Interviewer: What is the target, and where is the site?

Designer: It is very short patch repair endonuclease, a bacterial DNA repair enzyme. The site is a helical face with neighboring loops and strands. All structures and binding effects here are computed, not measured.

Interviewer: The target sequence is: MPDIVNKSKRKEMMAGIRSKNTRPELLIRQQLFARGFRYRLHRKDLPGKPDIILKRYNAVIFINGCFWHCHNCHLFKWPQTRQEFWEKKIMSNTLRDGKNYALLKENGWRVLVIWECSLKGKFKQDLSHLMSKIEQWIFSDSEYDNIQGIY

The starting antibody Fv is: VH: EVQLVESGPALVKPTQTLTLTCSFSGFSLSSSLVVVSWIRQPPGKALEWLALIAKDGDDDYITYSSSLKTRLTISKDTSKSQVVLTMTNMDPVDTATYYCARLSFVGPGRYLTLHLWGRGTLVTVSS VL: QPVLTQPPSASGTPGQRVTISCSGSSSIIGNNDISWYQQVPGTAPKLLIYGNSGRPSGVPDRFSGSKSATSASLAISGLQSEDEADYYCAAVDKFLSSPTVFGGGTKLTVL

Predicted complex (target, then binder):
Amino acid sequence: MPDIVNKSKRKEMMAGIRSKNTRPELLIRQQLFARGFRYRLHRKDLPGKPDIILKRYNAVIFINGCFWHCHNCHLFKWPQTRQEFWEKKIMSNTLRDGKNYALLKENGWRVLVIWECSLKGKFKQDLSHLMSKIEQWIFSDSEYDNIQGIY
Amino acid sequence: EVQLVESGPALVKPTQTLTLTCSFSGFSLSSSLVVVSWIRQPPGKALEWLALIAKDGDDDYITYSSSLKTRLTISKDTSKSQVVLTMTNMDPVDTATYYCARLSFVGPGRYLTLHLWGRGTLVTVSS
Amino acid sequence: QPVLTQPPSASGTPGQRVTISCSGSSSIIGNNDISWYQQVPGTAPKLLIYGNSGRPSGVPDRFSGSKSATSASLAISGLQSEDEADYYCAAVDKFLSSPTVFGGGTKLTVL
């Protein structure tokens, strides 16, 4: 029983690495649109394929799952089995994220990372407060920032 | 037990190019994705980070110290389990003990940490 | 280049508690995990604290670490003569795309 569920759960996790339009992603897009922002989605020509592109502000936003992008928070727990496989996988993702962000910055893009733990779970931020932080950053001249849950 | 060993010349003349090798040995748990940094320490002074390399298939991940990047080249020979650091135009101020260290996930929380260090190799730059 | 600032020296008597600070910007300390290294003269640095507060196997529980948005702290309780060494904080870039930064080091003297 548990092994069958675990296999199905693991396949879903691996598929999620490549998927876009996640629930947290949709929530942020809806809130930005409601606040008058207009954006583009999923440009293939940008390093790391940012979730939201605000060309008017030279800004891109990544909405990162805490597990897949190795954010040490309450939403991220290391798998108990196949530890060597997962360590390699997560290290590879960390290196790839860093390379993509560096390339974006080199090309004049400002980068904001919004961690999943800011949007759901025990330490999520109030949505109105979170959107105010995002808006403040968009209007700033800051090259890089990230937003996580309140711990 | 996994170990890192630095090797290279003990003495280099000013303007010459320094080449250092970091060799890996003793292998009980292997990640095929090994991340290595070079750090130096002039006698009696603080640690100074120099460079980082990892290779994952066809992808190269390299970061250099911003102040030294024009003089540094780092490469990885996957067939020999070796990392090579090259530093051009050596000067007496570059006299230091040079360390290689492995960056890995440490502890139950898997924090990115310079965990395993080589013993270091002293390089003296003198005419 | 980002800077991590440590006091150049610290001292205490056996049995006392000593704290060594590591100060920096929120962009380096707030965004990254801090590690601490002990270096006995003539030897390579040894990992003492990882992930702001974690202790590797073999490190006594009298060593502890903590972090705020702009400061990290190493505390040594029950100070012993063998704790006399240099101590370095370090910040590894979360994405490995910027340099790792070391503090300037603190020489701890046990009186």

Designer: Numbering is sequential along each chain, not by an antibody scheme. HC and LC mark the binder's heavy and light chains; unmarked residues are the target's.

Interviewer: HC Arg110 touches Trp78, hydrogen-bonds to Gln83 and forms a salt bridge with Glu87; LC Pro99 has no lasting contact. Are HC Arg110 to Lys and LC Pro99 to Tyr expected to increase affinity?

Designer: Yes, an increase is expected, and both carry forward. The lysine keeps Trp78 and Glu87, adding Phe76 and a backbone hydrogen bond to Asn72. The tyrosine finds no steady partner, so any contribution is probably indirect.

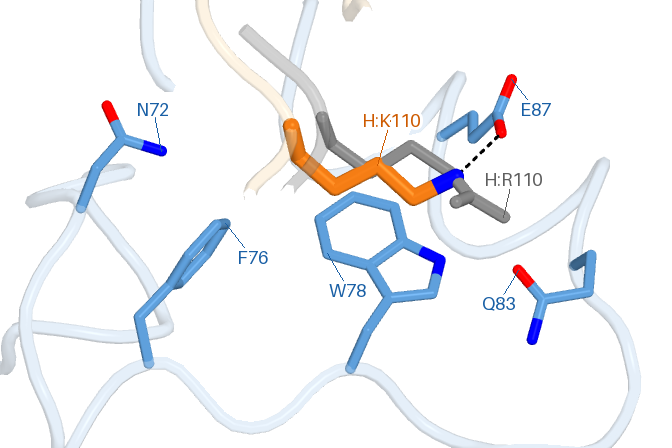
HC Arg110 (gray) to Lys (orange), with target residues including Trp78 and Glu87 in blue. Dashes in these pictures mark polar contacts in a single prediction; the text follows the consensus of the predictions, so the two can differ.

Interviewer: Imagine HC Val35 to Ala, HC Asp59 to Leu, HC Asp60 to Tyr and LC Ser98 to Arg. The originals respectively contact Met91, graze Arg96, make a backbone hydrogen bond to Lys99, and brush Thr94 and Leu95. How would affinity compare?

Designer: It is predicted to be lower than for the best design so far. The arginine engages Thr94 and Leu95, but losing the valine's packing and the Lys99 bond may outweigh that.

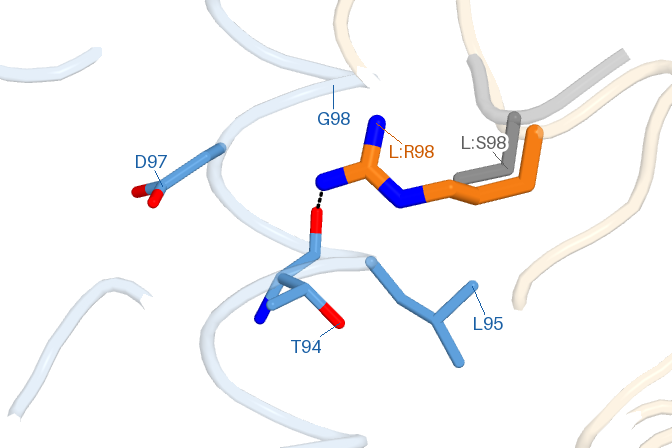
LC Ser98 to Arg, near Thr94 and Leu95.

Interviewer: HC Ser31 grazes Lys88, HC Tyr111 contacts Asn72, LC Lys94 hydrogen-bonds to Cys70's backbone, and LC Phe95 lies against Tyr101 and Tyr144. Do HC Ser31 to Thr, HC Tyr111 to Phe, LC Lys94 to Phe and LC Phe95 to Ile strengthen the hold?

Designer: No, predicted binding weakens. The isoleucine keeps both tyrosines and LC Phe94 meets Thr94, but hydrogen bonds to Cys70 and Asn72 disappear, probably loosening the grip on that target loop.

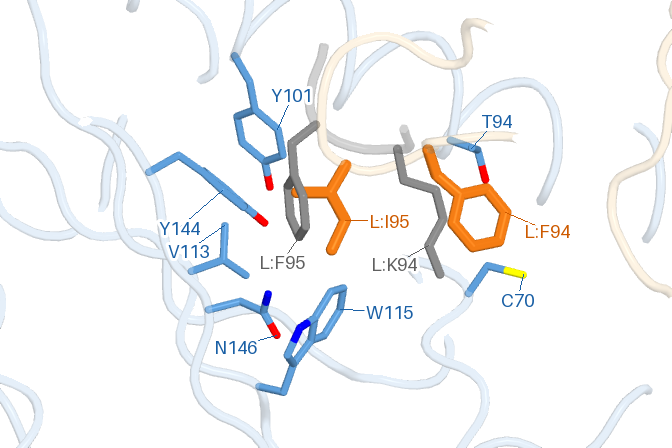
LC Lys94 to Phe and LC Phe95 to Ile, among Cys70, Thr94, Tyr101 and Tyr144.

Interviewer: LC Ser27 has no stable contact, and LC Asp33 skims Asn72. Are LC Ser27 to Ala and LC Asp33 to Gln worth it?

Designer: Not for binding; it is expected to stay level, so neither is kept. The glutamine rests on Asn72 and the alanine just reaches Asp145, while gains and losses elsewhere may cancel.

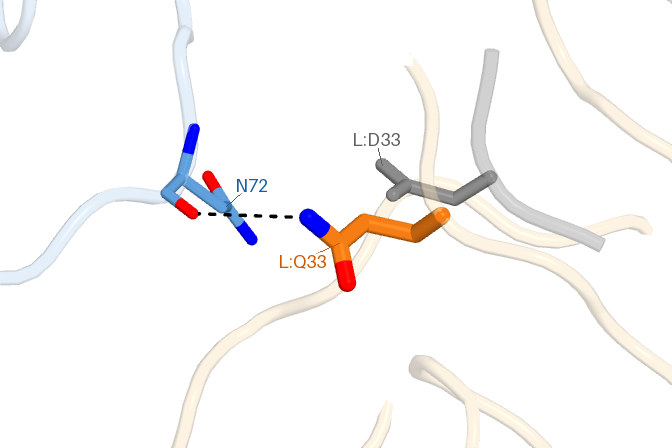
LC Asp33 to Gln, beside Asn72.

Interviewer: Give me the expected outcome of HC Gly109 to Ala, HC Lys110 to Phe, HC Tyr111 to Leu and LC Phe95 to Val. All three HC residues contact Asn72, the lysine also Phe76, Trp78 and Glu87; LC Phe95 meets Tyr101 and Tyr144.

Designer: Binding is predicted to be greatly impaired. HC Phe110 keeps Trp78 but has no charge to pair with Glu87. That is a plausible cause, though four changes share the result.

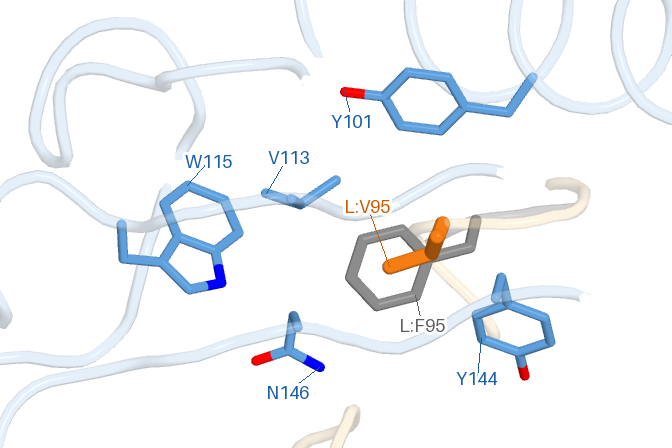
LC Phe95 to Val, with Tyr101, Trp115 and Tyr144.

Interviewer: HC Leu33 contacts Lys88, Met91 and Ser92. LC Ser27 sits free, LC Ser97 hydrogen-bonds to Gly98, and LC Ser98 brushes Thr94 and Leu95. With HC Leu33 to Ile, LC Ser27 to Leu, LC Ser97 to Ala and LC Ser98 to Val, would binding remain the same?

Designer: No, it is predicted to increase, making this the best design so far. The isoleucine keeps the same partners, LC Leu27 covers Tyr144 and Asp145, and LC Val98 settles against Thr94 and Leu95. Added nonpolar packing apparently outweighs the lost Gly98 bonds.

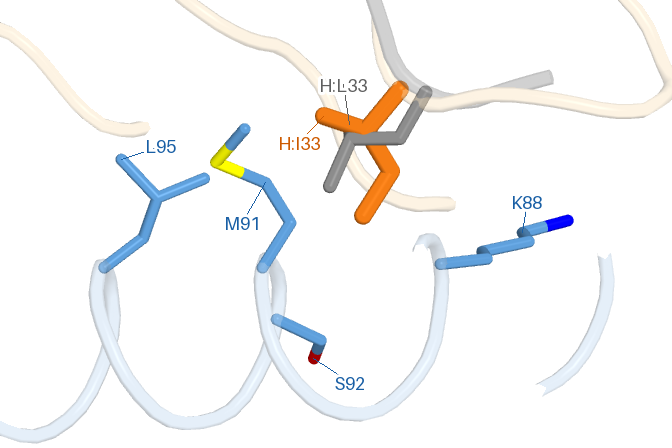
HC Leu33 to Ile, by Lys88, Met91 and Ser92.

Interviewer: HC Ala54 touches Leu95, and HC Phe105 sits among Cys70, Trp78, Glu87, Ile90 and Met91. LC Gly30 and LC Asn31 hydrogen-bond to Gln148 and Asn146, respectively. Should HC Ala54 to Val, HC Phe105 to Tyr, LC Gly30 to Arg and LC Asn31 to Ala increase affinity?

Designer: No, a large decrease is expected, despite a new salt bridge to Asp145. The tyrosine bonds to Met91's backbone but loses Cys70 and Ile90, suggesting its hydroxyl suits this mostly nonpolar pocket poorly. The alanine also forfeits the asparagine's hydrogen bond.

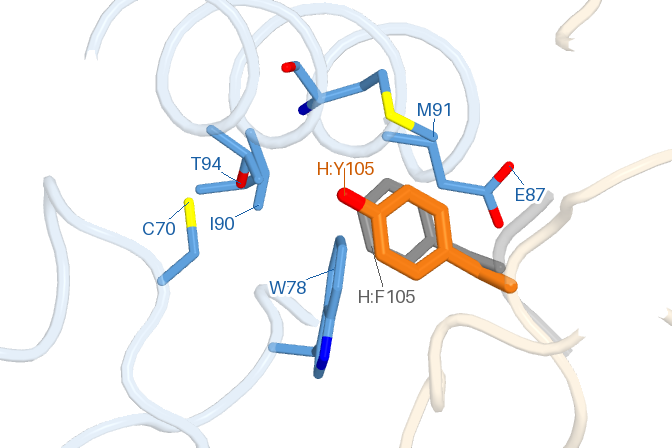
HC Phe105 to Tyr, amid Cys70, Trp78, Ile90 and Met91.

Interviewer: Picture a variant with HC Tyr111 to Ile and LC Phe95 to Gln. The tyrosine rests on Asn72, the phenylalanine now on Trp115 and Tyr144. How does affinity compare?

Designer: Modelled affinity is lower. The isoleucine scarcely reaches Asn72, and the glutamine keeps only Tyr144. A polar amide is probably a poor substitute for a ring among aromatic neighbors.

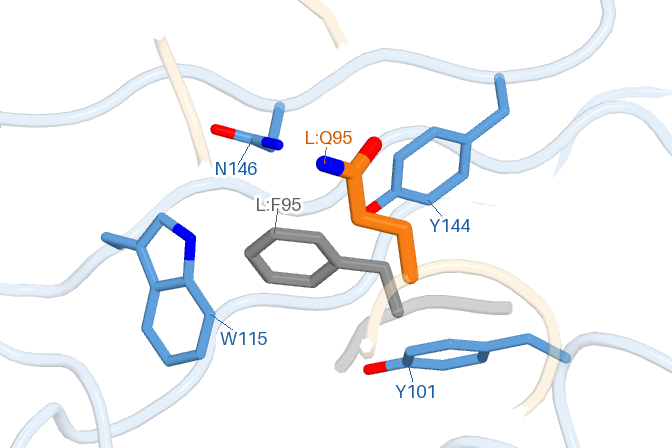
LC Phe95 to Gln, near Trp115 and Tyr144.

Interviewer: HC Ile33 contacts Lys88, Met91 and Ser92, and HC Val106 nothing consistently. LC Leu27 covers Tyr144 and Asp145; LC Asp33 skims Asn72. Do HC Ile33 to Leu, HC Val106 to Gln, LC Leu27 to Ser and LC Asp33 to Gly tighten binding?

Designer: No, computed binding gets weaker. The two reversions give up packing on Lys88, Tyr144 and Asp145, which may explain it. Neither the glutamine nor the glycine makes a steady contact.

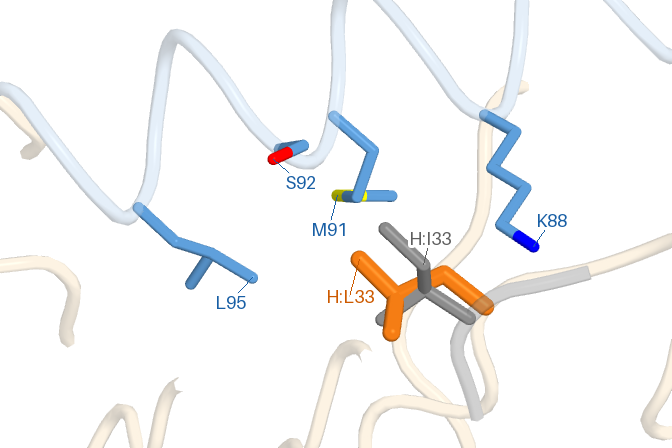
HC Ile33 to Leu, with Lys88, Met91 and Ser92.

Interviewer: HC Tyr61 spans Leu95, Arg96 and Lys99, and LC Leu96 touches Tyr144. Are HC Tyr61 to Thr and LC Leu96 to Ser worthwhile?

Designer: Not for binding; little difference is predicted, and neither is kept. The threonine retains only Leu95, while the serine hydrogen-bonds to Lys105. Perhaps that bond compensates, or the lost contacts matter little.

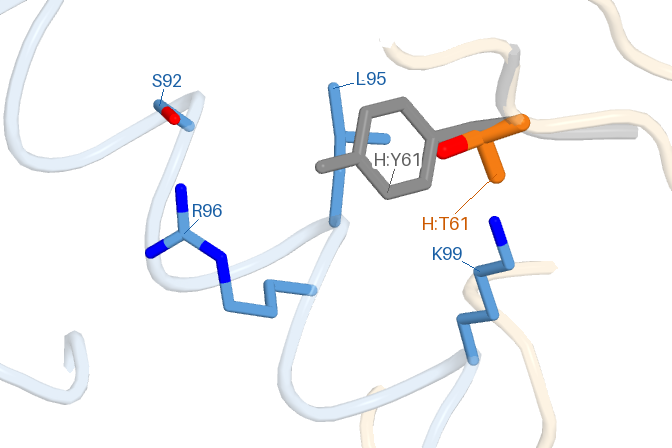
HC Tyr61 to Thr, beside Leu95, Arg96 and Lys99.

Interviewer: What is expected from HC Ser31 to Asp, HC Tyr61 to Arg, HC Gly109 to Ile and LC Leu27 to Thr? The serine grazes Glu84 and Lys88, the glycine's backbone bonds to Trp78, and the other two sit as just described.

Designer: Binding is likely impaired, the prediction says. The Trp78 bond survives, but the aspartate loses touch and the threonine keeps only Tyr144. HC Arg61 lies near Arg96, where like charges probably repel.

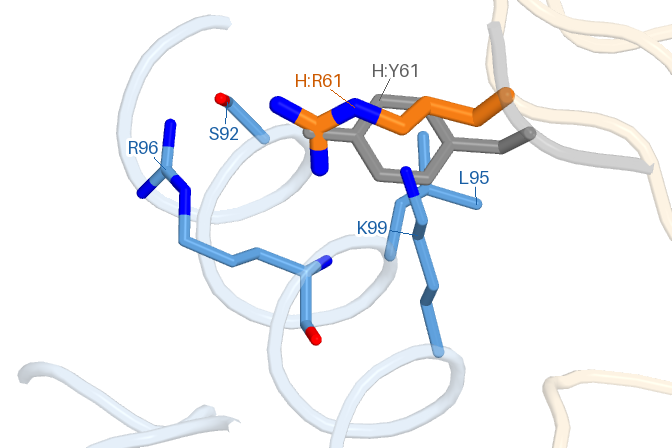
HC Tyr61 to Arg, near Leu95 and Arg96.

Interviewer: HC Lys110 currently engages Trp78, Gln83 and Glu87; LC Phe95 meets Trp115 and Tyr144. If HC Lys110 to Arg and LC Phe95 to Ile were the only differences, would binding stay the same?

Designer: No, it is predicted to decrease. Both keep their partners and the isoleucine adds Tyr101, so the contacts don't explain the drop.

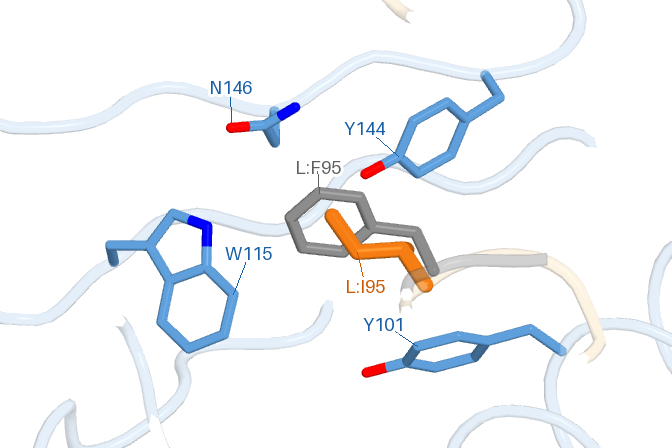
LC Phe95 to Ile, among Tyr101, Trp115 and Tyr144.

Interviewer: HC Ala54 touches Leu95 and HC Asp60 grazes Lys99, with HC Tyr61 and HC Lys110 placed as before. Are HC Ala54 to Val, HC Asp60 to Glu, HC Tyr61 to Arg and HC Lys110 to Leu expected to raise affinity?

Designer: No, a steep fall is expected. The leucine keeps Trp78 but cannot bond to Gln83 or Glu87, and arginine again approaches Arg96. Lost attraction and added repulsion probably combine.

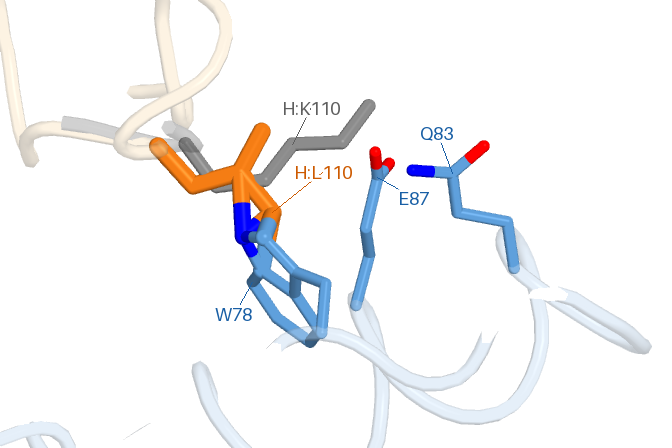
HC Lys110 to Leu, with Trp78, Gln83 and Glu87.

Interviewer: Imagine HC Ser30 to Val and HC Tyr61 to Phe. The serine brushes Lys88, and the tyrosine spans Leu95, Arg96 and Lys99. How would affinity compare?

Designer: Predicted affinity is comparable, so neither is kept. The valine's backbone hydrogen-bonds to Lys88. The phenylalanine retains the tyrosine's partners, suggesting the hydroxyl is dispensable.

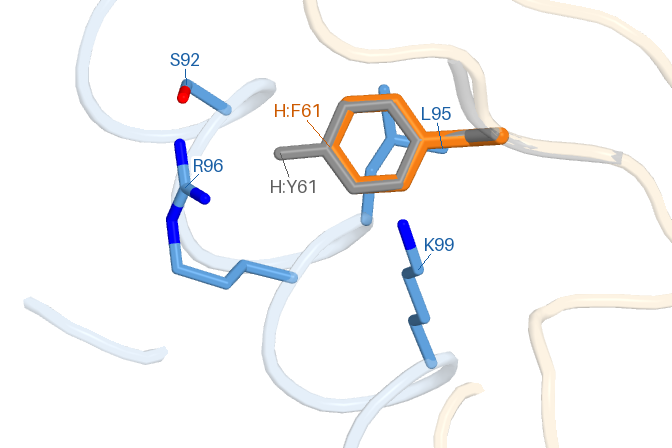
HC Tyr61 to Phe, alongside Leu95, Arg96 and Lys99.

Interviewer: Which design is best overall?

Designer: The one with HC Ile33, HC Lys110, LC Leu27, LC Ala97, LC Val98 and LC Tyr99. It is predicted to bind better than the start, and its interface is confidently modelled.

Its sequence is: VH: EVQLVESGPALVKPTQTLTLTCSFSGFSLSSSIVVVSWIRQPPGKALEWLALIAKDGDDDYITYSSSLKTRLTISKDTSKSQVVLTMTNMDPVDTATYYCARLSFVGPGKYLTLHLWGRGTLVTVSS VL: QPVLTQPPSASGTPGQRVTISCSGSSLIIGNNDISWYQQVPGTAPKLLIYGNSGRPSGVPDRFSGSKSATSASLAISGLQSEDEADYYCAAVDKFLAVYTVFGGGTKLTVL

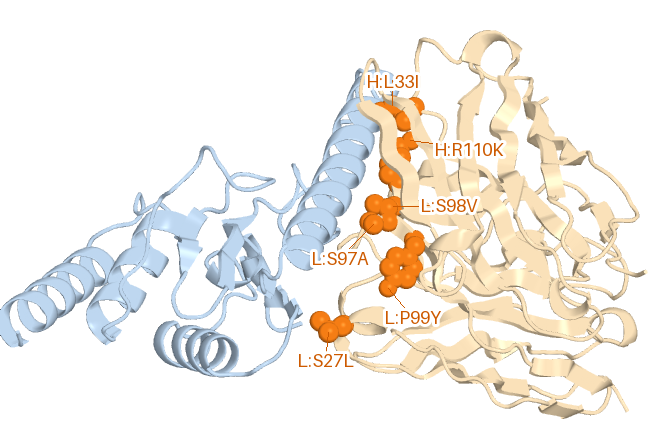
The final complex, with the target pale blue, the binder pale orange and side chains that differ from the start as orange spheres.

Interviewer: What does this target want from a binder?

Designer: The changes come in groups, so individual roles are inferred. The predictions favor a positive charge at HC 110 facing Glu87, phenylalanine at HC 105 in the pocket by Ile90, and an aromatic ring at LC 95 against Trp115 and Tyr144. They also favor aliphatic side chains at HC 33, HC 35 and LC 98 along the helix, leucine at LC 27, and preserving the hydrogen bonds from LC Asn31 and LC Lys94.

HC 61 appears to tolerate neutral replacements. The predictions argue against arginine there, a hydroxyl on the HC 105 ring, or a nonpolar residue at HC 110.